# Reshaping a nanobody against a GNAT acetyltransferase

The target is an acetyltransferase (GNAT) family protein from Eubacteriales.

Target sequence: MIEEVIEVAKIQKCKRVWLITTNANVRAIRFYQKRGFNMKALYINAVNESRKIKPEIPILGYDNIPILHEIEFEKMI

Starting nanobody, numbered sequentially along the chain: QVQLQESGGGLVQAGGSLRLSCAASERISNLYLMGWFRQGPGKEREFAAAIRSTGGRTYYADSVKGRFTISRDNDKNTVYLQMNSLKPDDTAVYYCAARGAPFFIIIAVEGDFDYWGQGTQVTVSS

The predicted pose of the binder on its target:
């Protein structure tokens, strides 16, 4: 899945990709770091703005961690 | 359903400038990400720039960084691409694109964008 997306980005001549997940998605945080993604930025309380777009975003995530912050990852490809 | 309409393309000499505009059919503050892709003659469509709906966070392809500036005006419901120091290699059809839903997006990848304009031609002469 992620490998296919990266291959498409290489065909599109991209030298880097970015992805965004949340502070509560601990599986994604672990998963992407193991695959060469580096944390680039943390956006404190940015999920409040995302809830204006998608009100269905739950308040609590994995292990009842409040979903509050966006974490941006970058990978050179 | 979101409709995007590009404008501002044209013919320009190398070293010159152009500003592209993308008007949206709904409030751009409700779109998680907006951006520009381009397709040169005989090439695959490639990412150029993107901007977040909040915070003004921007992303640029290495090939345009420092020369292109993406911006938005929520009051005019429009995203702009200011293109300076244009080169013949910048000749392409430029497409506006948008992603409605937050998260789980690879920002430089066209498949993660939900809405697309019809494109505007930019031609940079020698």
């Amino acid at each position: 899945m992620i490998e296919e997306v990266i291959e498409v980005a290489k065909i599109q001549k991209c030298k880097r990709v970015w992805l965004i997940t949340t502070n509560a998605n601990v599986r994604a945080i672990r998963f992407y770091q193991k695959r060469g993604f580096n944390m680039k930025a943390l956006y404190i309380n940015a999920v409040n703005e995302s809830r204006k777009i998608k009100p269905e975003i739950p308040i609590l995530g994995y292990d009842n961690i409040p979903i509050l912050h966006e974490i941006e990852f970058e990978k050179m490809i | 359903q979101v409709q995007l309409q590009e404008s501002g393309g044209g013919l320009v000499q190398a070293g010159g400038s152009l500003r592209l505009s993308c008007a949206a059919s709904e409030r751009i503050s409700n779109l998680y990400l907006m951006g520009w892709f381009r397709q040169g003659p005989g090439k695959e469509r490639e990412f150029a720039a993107a901007i977040r709906s909040t915070g003004g966070r921007t992303y640029y392809a290495d090939s345009v960084k420092g020369r292109f500036t993406i911006s938005r005006d929520n009051d005019k419901n429009t995203v702009y691409l200011q293109m300076n120091s244009l080169k013949p290699d910048d000749t392409a059809v430029y497409y506006c694109a948008a992603r409605g839903a937050p998260f789980f997006i690879i920002i430089a990848v066209e498949g993660d964008f939900d809405y697309w304009g019809q494109g505007t031609q930019v031609t940079v002469s020698s």

All structures and binding effects here are computed, and none is measured.

## CDR3 and its neighbours

Problem 1. The starting nanobody is the current lead, and its CDR3 residue Ala101 has no steady target contact. Characterise the predicted binding outcome of Ala101→Pro.

Solution. Greatly impaired binding is predicted, with no reliable pose, so the change is dropped. A proline directly before binder Pro102 may make the loop too rigid to fit.

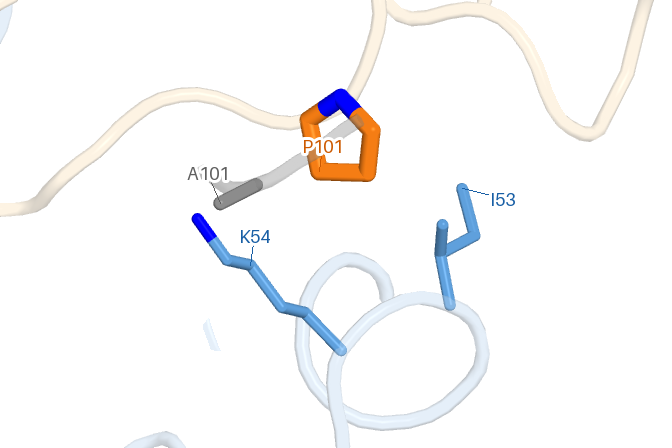
Ala101→Pro near target Ile53 and Lys54, with the old side chain gray, the new one orange and target residues blue. Dashes in these pictures mark polar contacts in a single prediction; the discussion ignores those that don't recur across predictions.

Problem 2. Asp112, also in CDR3, makes no lasting contact. Will Asp112→Ser let the binder engage the target more strongly?

Solution. No, about as strongly in the model, and the lead stands. Ser112 stays off the target too, so this charge seems dispensable, although binder Glu110 loses its backbone hydrogen bond to target Gln12.

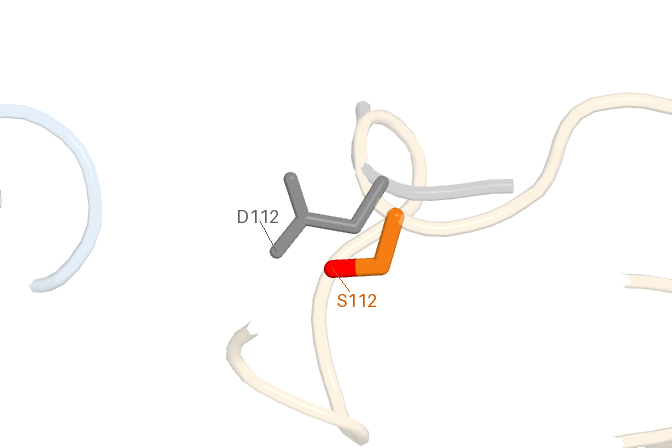
Asp112→Ser, with no target residue close enough to draw.

Problem 3. Binder Val109 rests on Val5 and Ala9 of a target helix. Judge the Val109→Asp variant: does predicted binding drop?

Solution. Yes, it drops, and Val109 stays. No convincing pose emerges, probably because a carboxylate sheds water against this nonpolar patch and gains no partner.

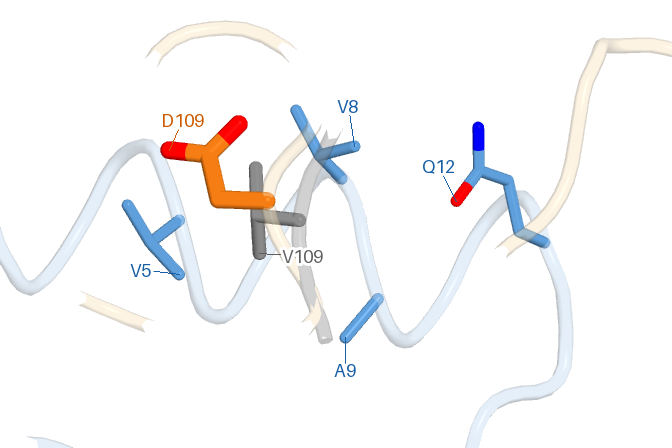
Val109→Asp beside target Val5, Val8, Ala9 and Gln12.

Problem 4. Binder Glu110 lies against target Gln12, hydrogen bonding through both backbone and side chain. Characterise the predicted outcome of Glu110→Gln.

Solution. Predicted binding is essentially unchanged, so Glu110 remains. Gln110 only grazes Gln12, and binder Ile106 leaves target Leu19. The lost hydrogen bonds may be worth little because water can replace them.

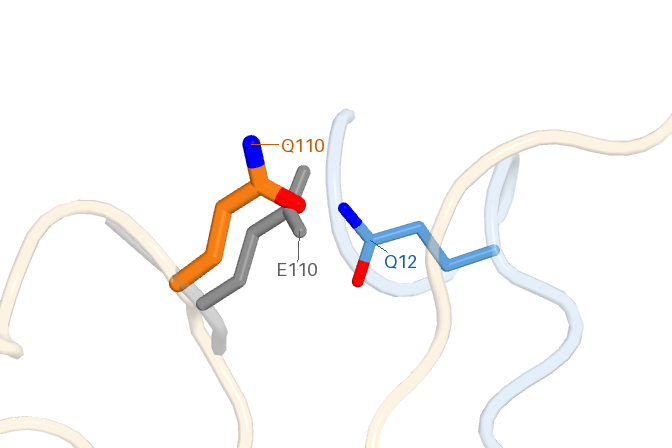
Glu110→Gln beside target Gln12.

Problem 5. Binder Ala101 is off the target, while Ile105 brushes target Trp18, Leu19 and Ile20. Will Ala101→Pro + Ile105→Val strengthen engagement?

Solution. No, predicted binding is far weaker, and neither change is kept. The pose is again uncertain. Pro101 does this alone in round 1, so the result says little about valine.

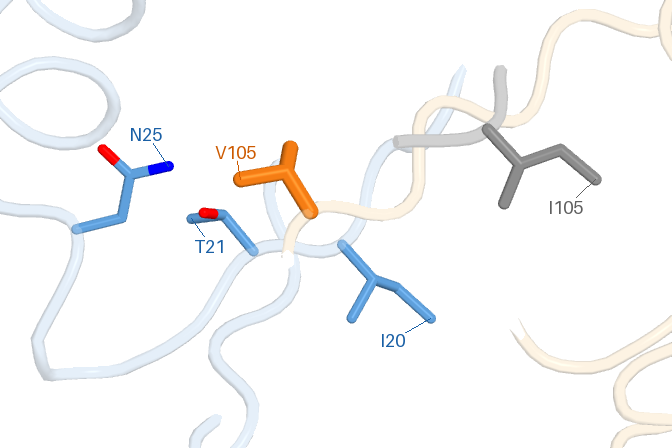
Ile105→Val near target Ile20, Thr21 and Asn25, with the variant laid onto the earlier pose.

Problem 6. Binder Phe103 nestles among target Thr22, Val47, Ser50, Ile57 and Glu70, and Val109 covers target Val5 and Ala9. Judge Phe103→Leu + Val109→Asp: does binding drop?

Solution. Yes, the prediction falls, and the lead stands. The pose shifts: Leu103 skims target Ile20, Asp109 moves to target Gln12, and binder Lys65 nears the like-charged target Arg16. Aspartate is the likelier cause, given round 3.

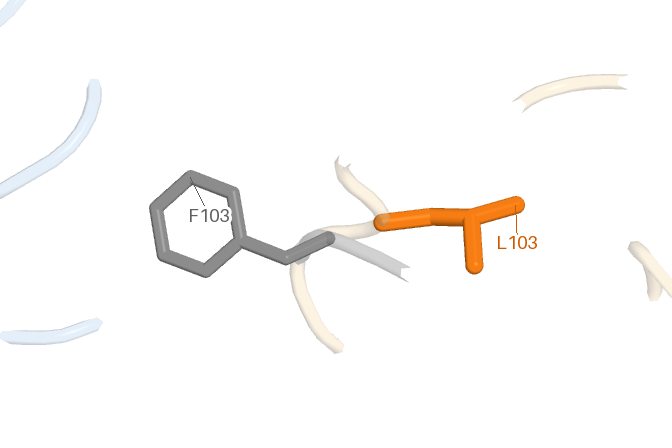
Phe103→Leu with the old binder laid onto the new pose and no target residue close enough to draw.

Problem 7. Asn30 in CDR1 grazes target Ile53, and binder Ile105 lightly touches target Trp18, Leu19 and Ile20. Characterise the outcome of Asn30→Tyr + Ile105→Phe.

Solution. Impaired binding is predicted, so both are discarded. Tyr30 packs against Ile53 and Phe105 against Ile20, but binder Tyr32, Phe47 and Phe103 lose contacts. Either ring may be displacing its neighbours.

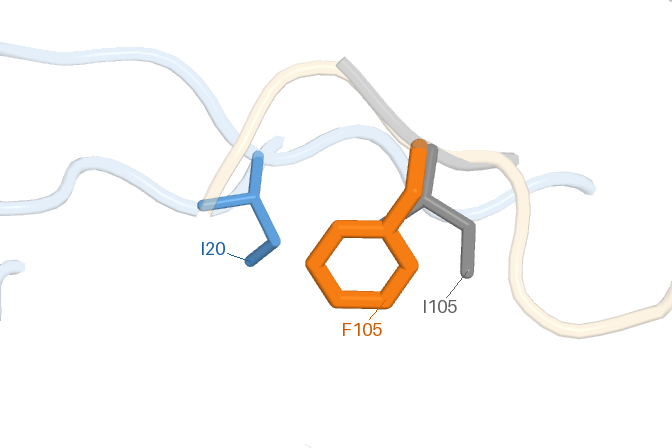
Ile105→Phe beside target Ile20.

## CDR2 and CDR3 at the target's sheet

Problem 8. In CDR2, Arg57 lies on and hydrogen bonds to target Tyr43, and forms a salt bridge with target Glu72. Binder Tyr59 packs against target Trp18 and Glu72, hydrogen bonding to the latter. Will Arg57→Lys + Tyr59→Phe strengthen engagement?

Solution. No, the model predicts far weaker binding with no dependable pose, and the lead stands. Charge and ring survive, but the flat guanidinium and the hydroxyl go. Either or both may be needed around Glu72.

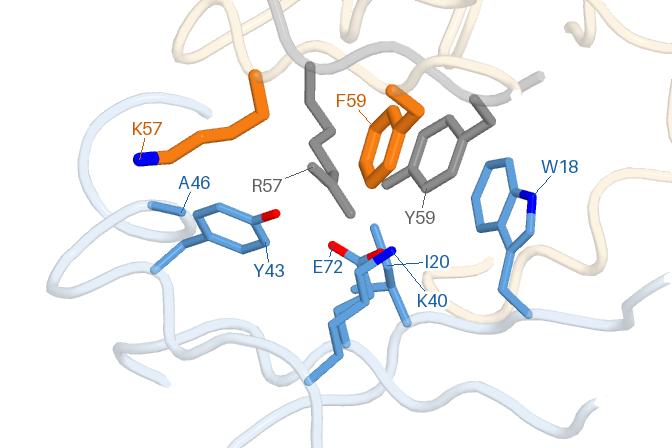
Arg57→Lys + Tyr59→Phe near target Trp18, Tyr43 and Glu72.

Problem 9. Binder Phe103 occupies the site around target Thr22 and Ile57, and Ile106 contacts target Val5, Val17 and Leu19. Judge Phe103→Leu + Ile106→Trp: does binding drop?

Solution. No, predicted binding holds steady, and neither is adopted. The pose shifts and Leu103 disengages. Trp106 takes over packing and backbone pairing with target Trp18 from binder Ile107, while binder Ile105 reaches target Ile2, Val5 and Leu19. The loop seems to trade one set of contacts for a comparable one.

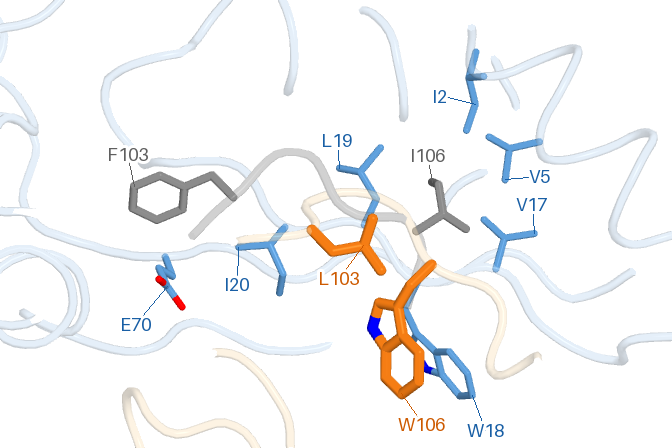
Phe103→Leu + Ile106→Trp near target Val5, Val17, Trp18, Leu19 and Ile20.

Problem 10. Binder Phe103 still sits by target Thr22 and Ile57, and Ala108 touches target Trp18. Characterise the outcome of Phe103→Leu + Ala108→Asn.

Solution. Improved binding is predicted, and this becomes the current lead. Asn108 keeps the Trp18 packing and hydrogen bonds to the backbone of target Arg16 and Trp18. Leu103 retains only Ile57, and binder Ile106 loses target Val17 and Leu19. The amide plausibly secures the strand edge, though neither change is tested alone.

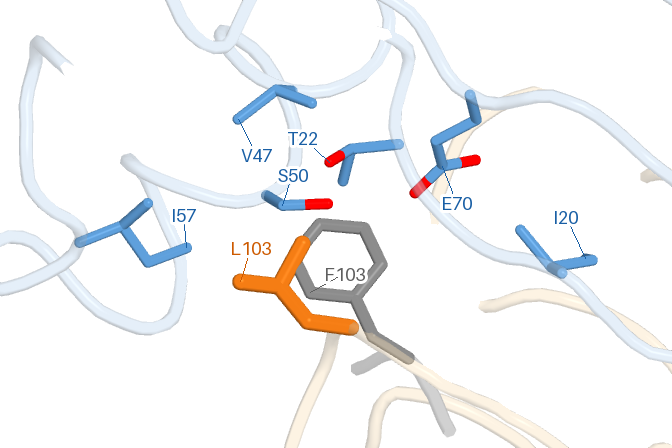
Phe103→Leu among target Thr22, Val47, Ser50, Ile57 and Glu70.

Problem 11. Binder Arg57 bridges target Tyr43 and Glu72. Will Arg57→Asp strengthen engagement?

Solution. No, binding is predicted to be far weaker, and arginine stays. No reliable pose is found. Aspartate probably replaces attraction to Glu72 with repulsion, and round 8 hints that positive charge alone may not suffice.

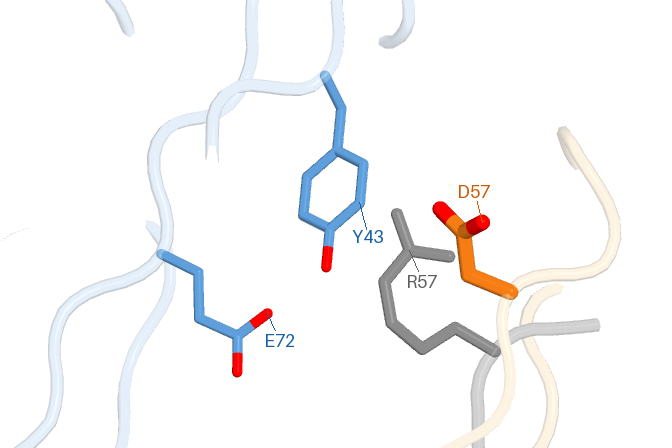
Arg57→Asp near target Tyr43 and Glu72.

## The strand edge from target Arg16 to Ile20

Problem 12. Binder Asn108 hydrogen bonds to the backbone of target Arg16 and Trp18. Judge Asn108→Phe: does binding drop?

Solution. Yes, it drops in the model, so asparagine stays. Phe108 packs against Trp18 but cannot make those bonds. The pose shifts, and binder Ile105 loses its backbone pairing with target Ile20. Extra nonpolar surface seems a poor substitute for the amide.

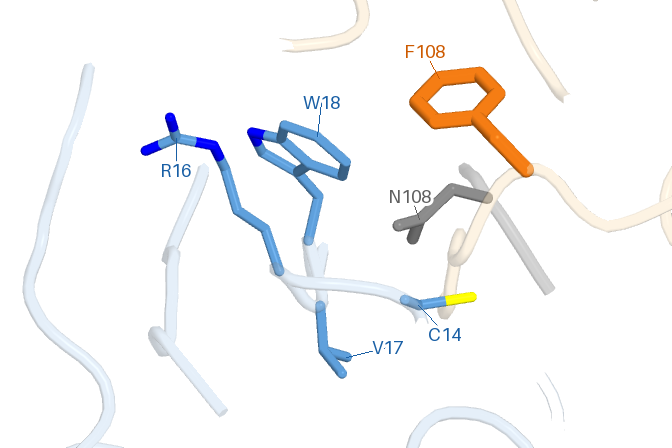
Asn108→Phe beside target Cys14, Arg16, Val17 and Trp18.

Problem 13. Binder Ile106 rests on target Val5, and Asn108 grips the target strand. Characterise the outcome of Ile106→Lys + Asn108→Glu.

Solution. Greatly impaired binding is predicted, without a credible pose, and both are rejected. Lysine brings charge to a nonpolar patch, and glutamate removes a hydrogen bond donor. Either could be responsible.

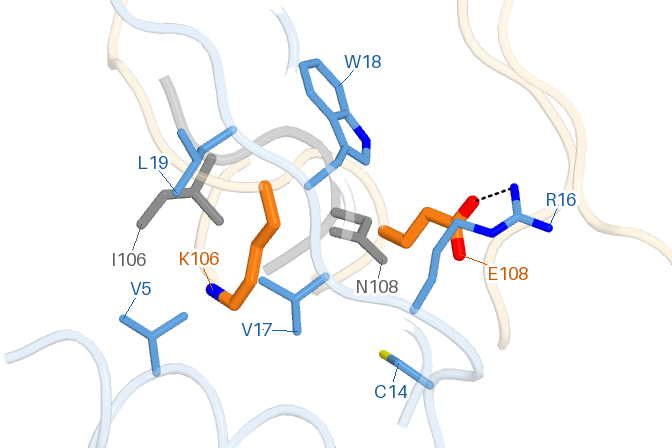
Ile106→Lys + Asn108→Glu near target Val5, Arg16, Trp18 and Leu19.

Problem 14. Binder Asn108 lies on target Trp18 and bonds to the strand's backbone. Will the similarly shaped Asn108→Asp strengthen engagement?

Solution. No, predicted binding is far weaker, and the lead stands. Asp108 touches target Cys14 and Trp18, but the hydrogen bonds vanish. An amide both donates and accepts, whereas a carboxylate only accepts and probably sits badly near backbone carbonyls.

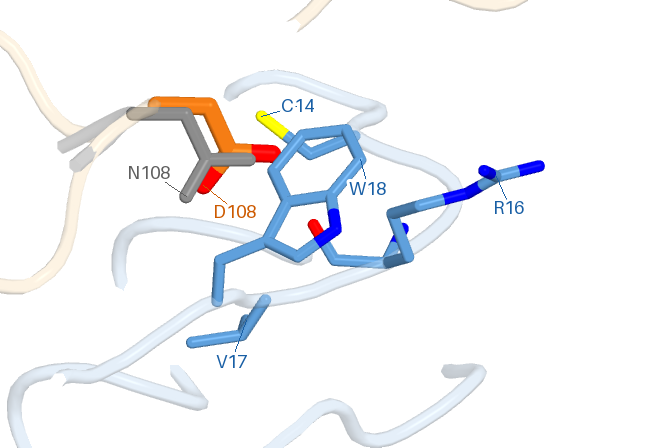
Asn108→Asp beside target Cys14, Arg16, Val17 and Trp18.

Problem 15. In the current lead, binder Ile105 pairs backbone to backbone with target Ile20. Judge Ile105→Val: does binding drop?

Solution. No, predicted binding climbs, and valine joins the lead. Val105 keeps the pairing and packs against Ile20. Binder Tyr32, Arg52 and Pro102 gain contacts with target Glu70, Tyr43 and Ile53, respectively. The smaller, still strand-friendly residue may let the binder settle closer.

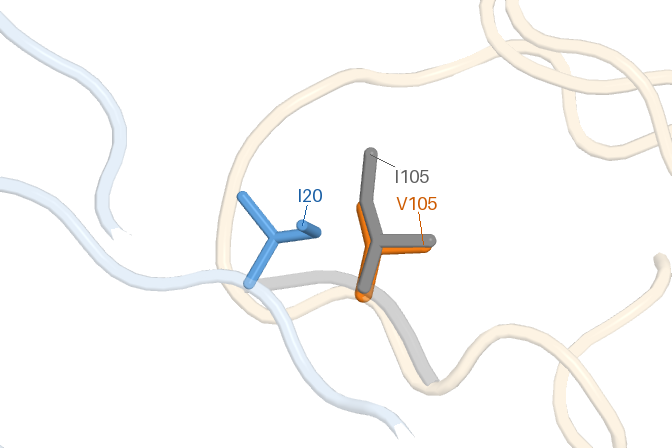
Ile105→Val beside target Ile20.

## The CDR3 bend and the Trp18 surface

Problem 16. Binder Ala101 has no steady contact, while Pro102 leans on target Ser50, Ile53 and Lys54. Characterise the outcome of Ala101→Pro + Pro102→Gly.

Solution. Improved binding is predicted, and both enter the lead. Pro101 takes over Ser50 and Ile53, while Gly102 just skims target Glu70. Binder Leu103 gains target Thr22, though binder Arg57 loses its packing on target Tyr43. Glycine may supply flexibility missing in rounds 1 and 5, although the intervening changes could also matter.

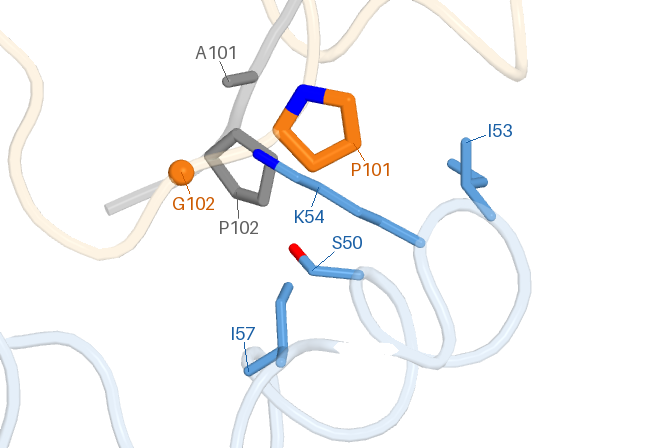
Ala101→Pro + Pro102→Gly near target Ser50, Ile53, Lys54 and Ile57.

Problem 17. Binder Tyr59 covers target Trp18 and hydrogen bonds to target Glu72. Will Tyr59→Asp strengthen engagement?

Solution. No, far weaker binding is predicted, and tyrosine stays. Asp59 still touches Trp18 but puts negative charge beside Glu72, while binder Arg52 switches its salt bridge from target Glu70 to Glu72. Repulsion and the missing hydroxyl, also absent in round 8, probably both contribute.

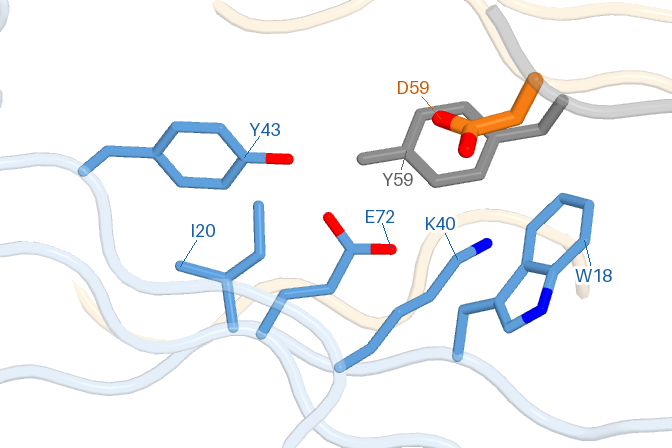
Tyr59→Asp near target Trp18, Tyr43 and Glu72.

Problem 18. Binder Val105 pairs with target Ile20, and Asn108 with the backbone of target Arg16 and Trp18. Judge Val105→Phe + Asn108→Ile: does binding drop?

Solution. Yes, predicted binding drops sharply, and neither is kept. Phe105 preserves the pairing, but Ile108 only packs against Trp18. Binder Glu44 leaves target Ile11, and binder Glu110 loses its hydrogen bond to target Gln12. Losing the amide is a likely cause, though the ring may contribute.

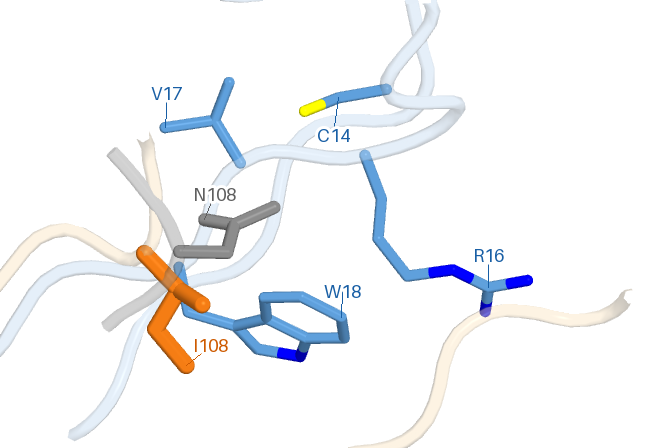
Asn108→Ile beside target Cys14, Arg16, Val17 and Trp18.

## What this target wants

The best design comes from round 16 and carries Ala101→Pro + Pro102→Gly + Phe103→Leu + Ile105→Val + Ala108→Asn. It has a confidently modelled interface and is predicted to bind far better than the start.

Final sequence: QVQLQESGGGLVQAGGSLRLSCAASERISNLYLMGWFRQGPGKEREFAAAIRSTGGRTYYADSVKGRFTISRDNDKNTVYLQMNSLKPDDTAVYYCAARGPGLFVIINVEGDFDYWGQGTQVTVSS

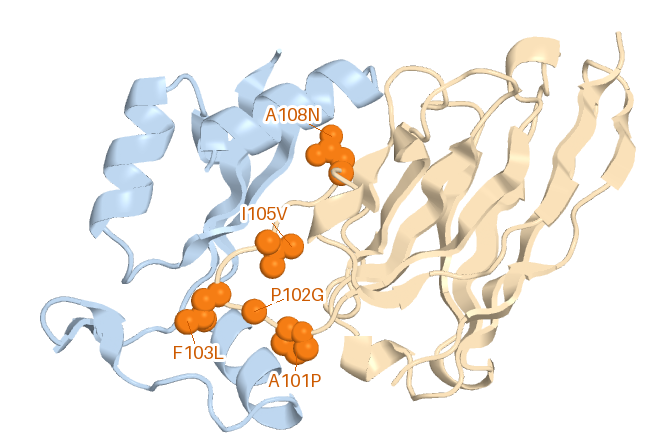
The final complex, with the target pale blue, the binder pale orange and side chains that differ from the start as orange spheres.

The predictions favor a CDR3 that runs along the target's strand edge, with binder Val105 and Ile107 pairing with target Ile20 and Trp18. They favor a small branched side chain at 105 and an amide at 108. Binder positions 106 and 109 suit nonpolar residues facing target Val5 and Ala9. At the bend, Pro101 followed by Gly102 meets target Ser50 and Ile53, with Leu103 reaching target Thr22, Ile57 and Ile67.

In CDR2, the predictions favor keeping Arg52 opposite target Glu70, and Arg57 and Tyr59 opposite target Glu72. The charges at binder positions 110 and 112 appear to matter little. They argue against acidic residues at 57, 59, 108 and 109, nonpolar replacements for Asn108, consecutive prolines at 101 and 102, and, less certainly, a bulky ring at 105.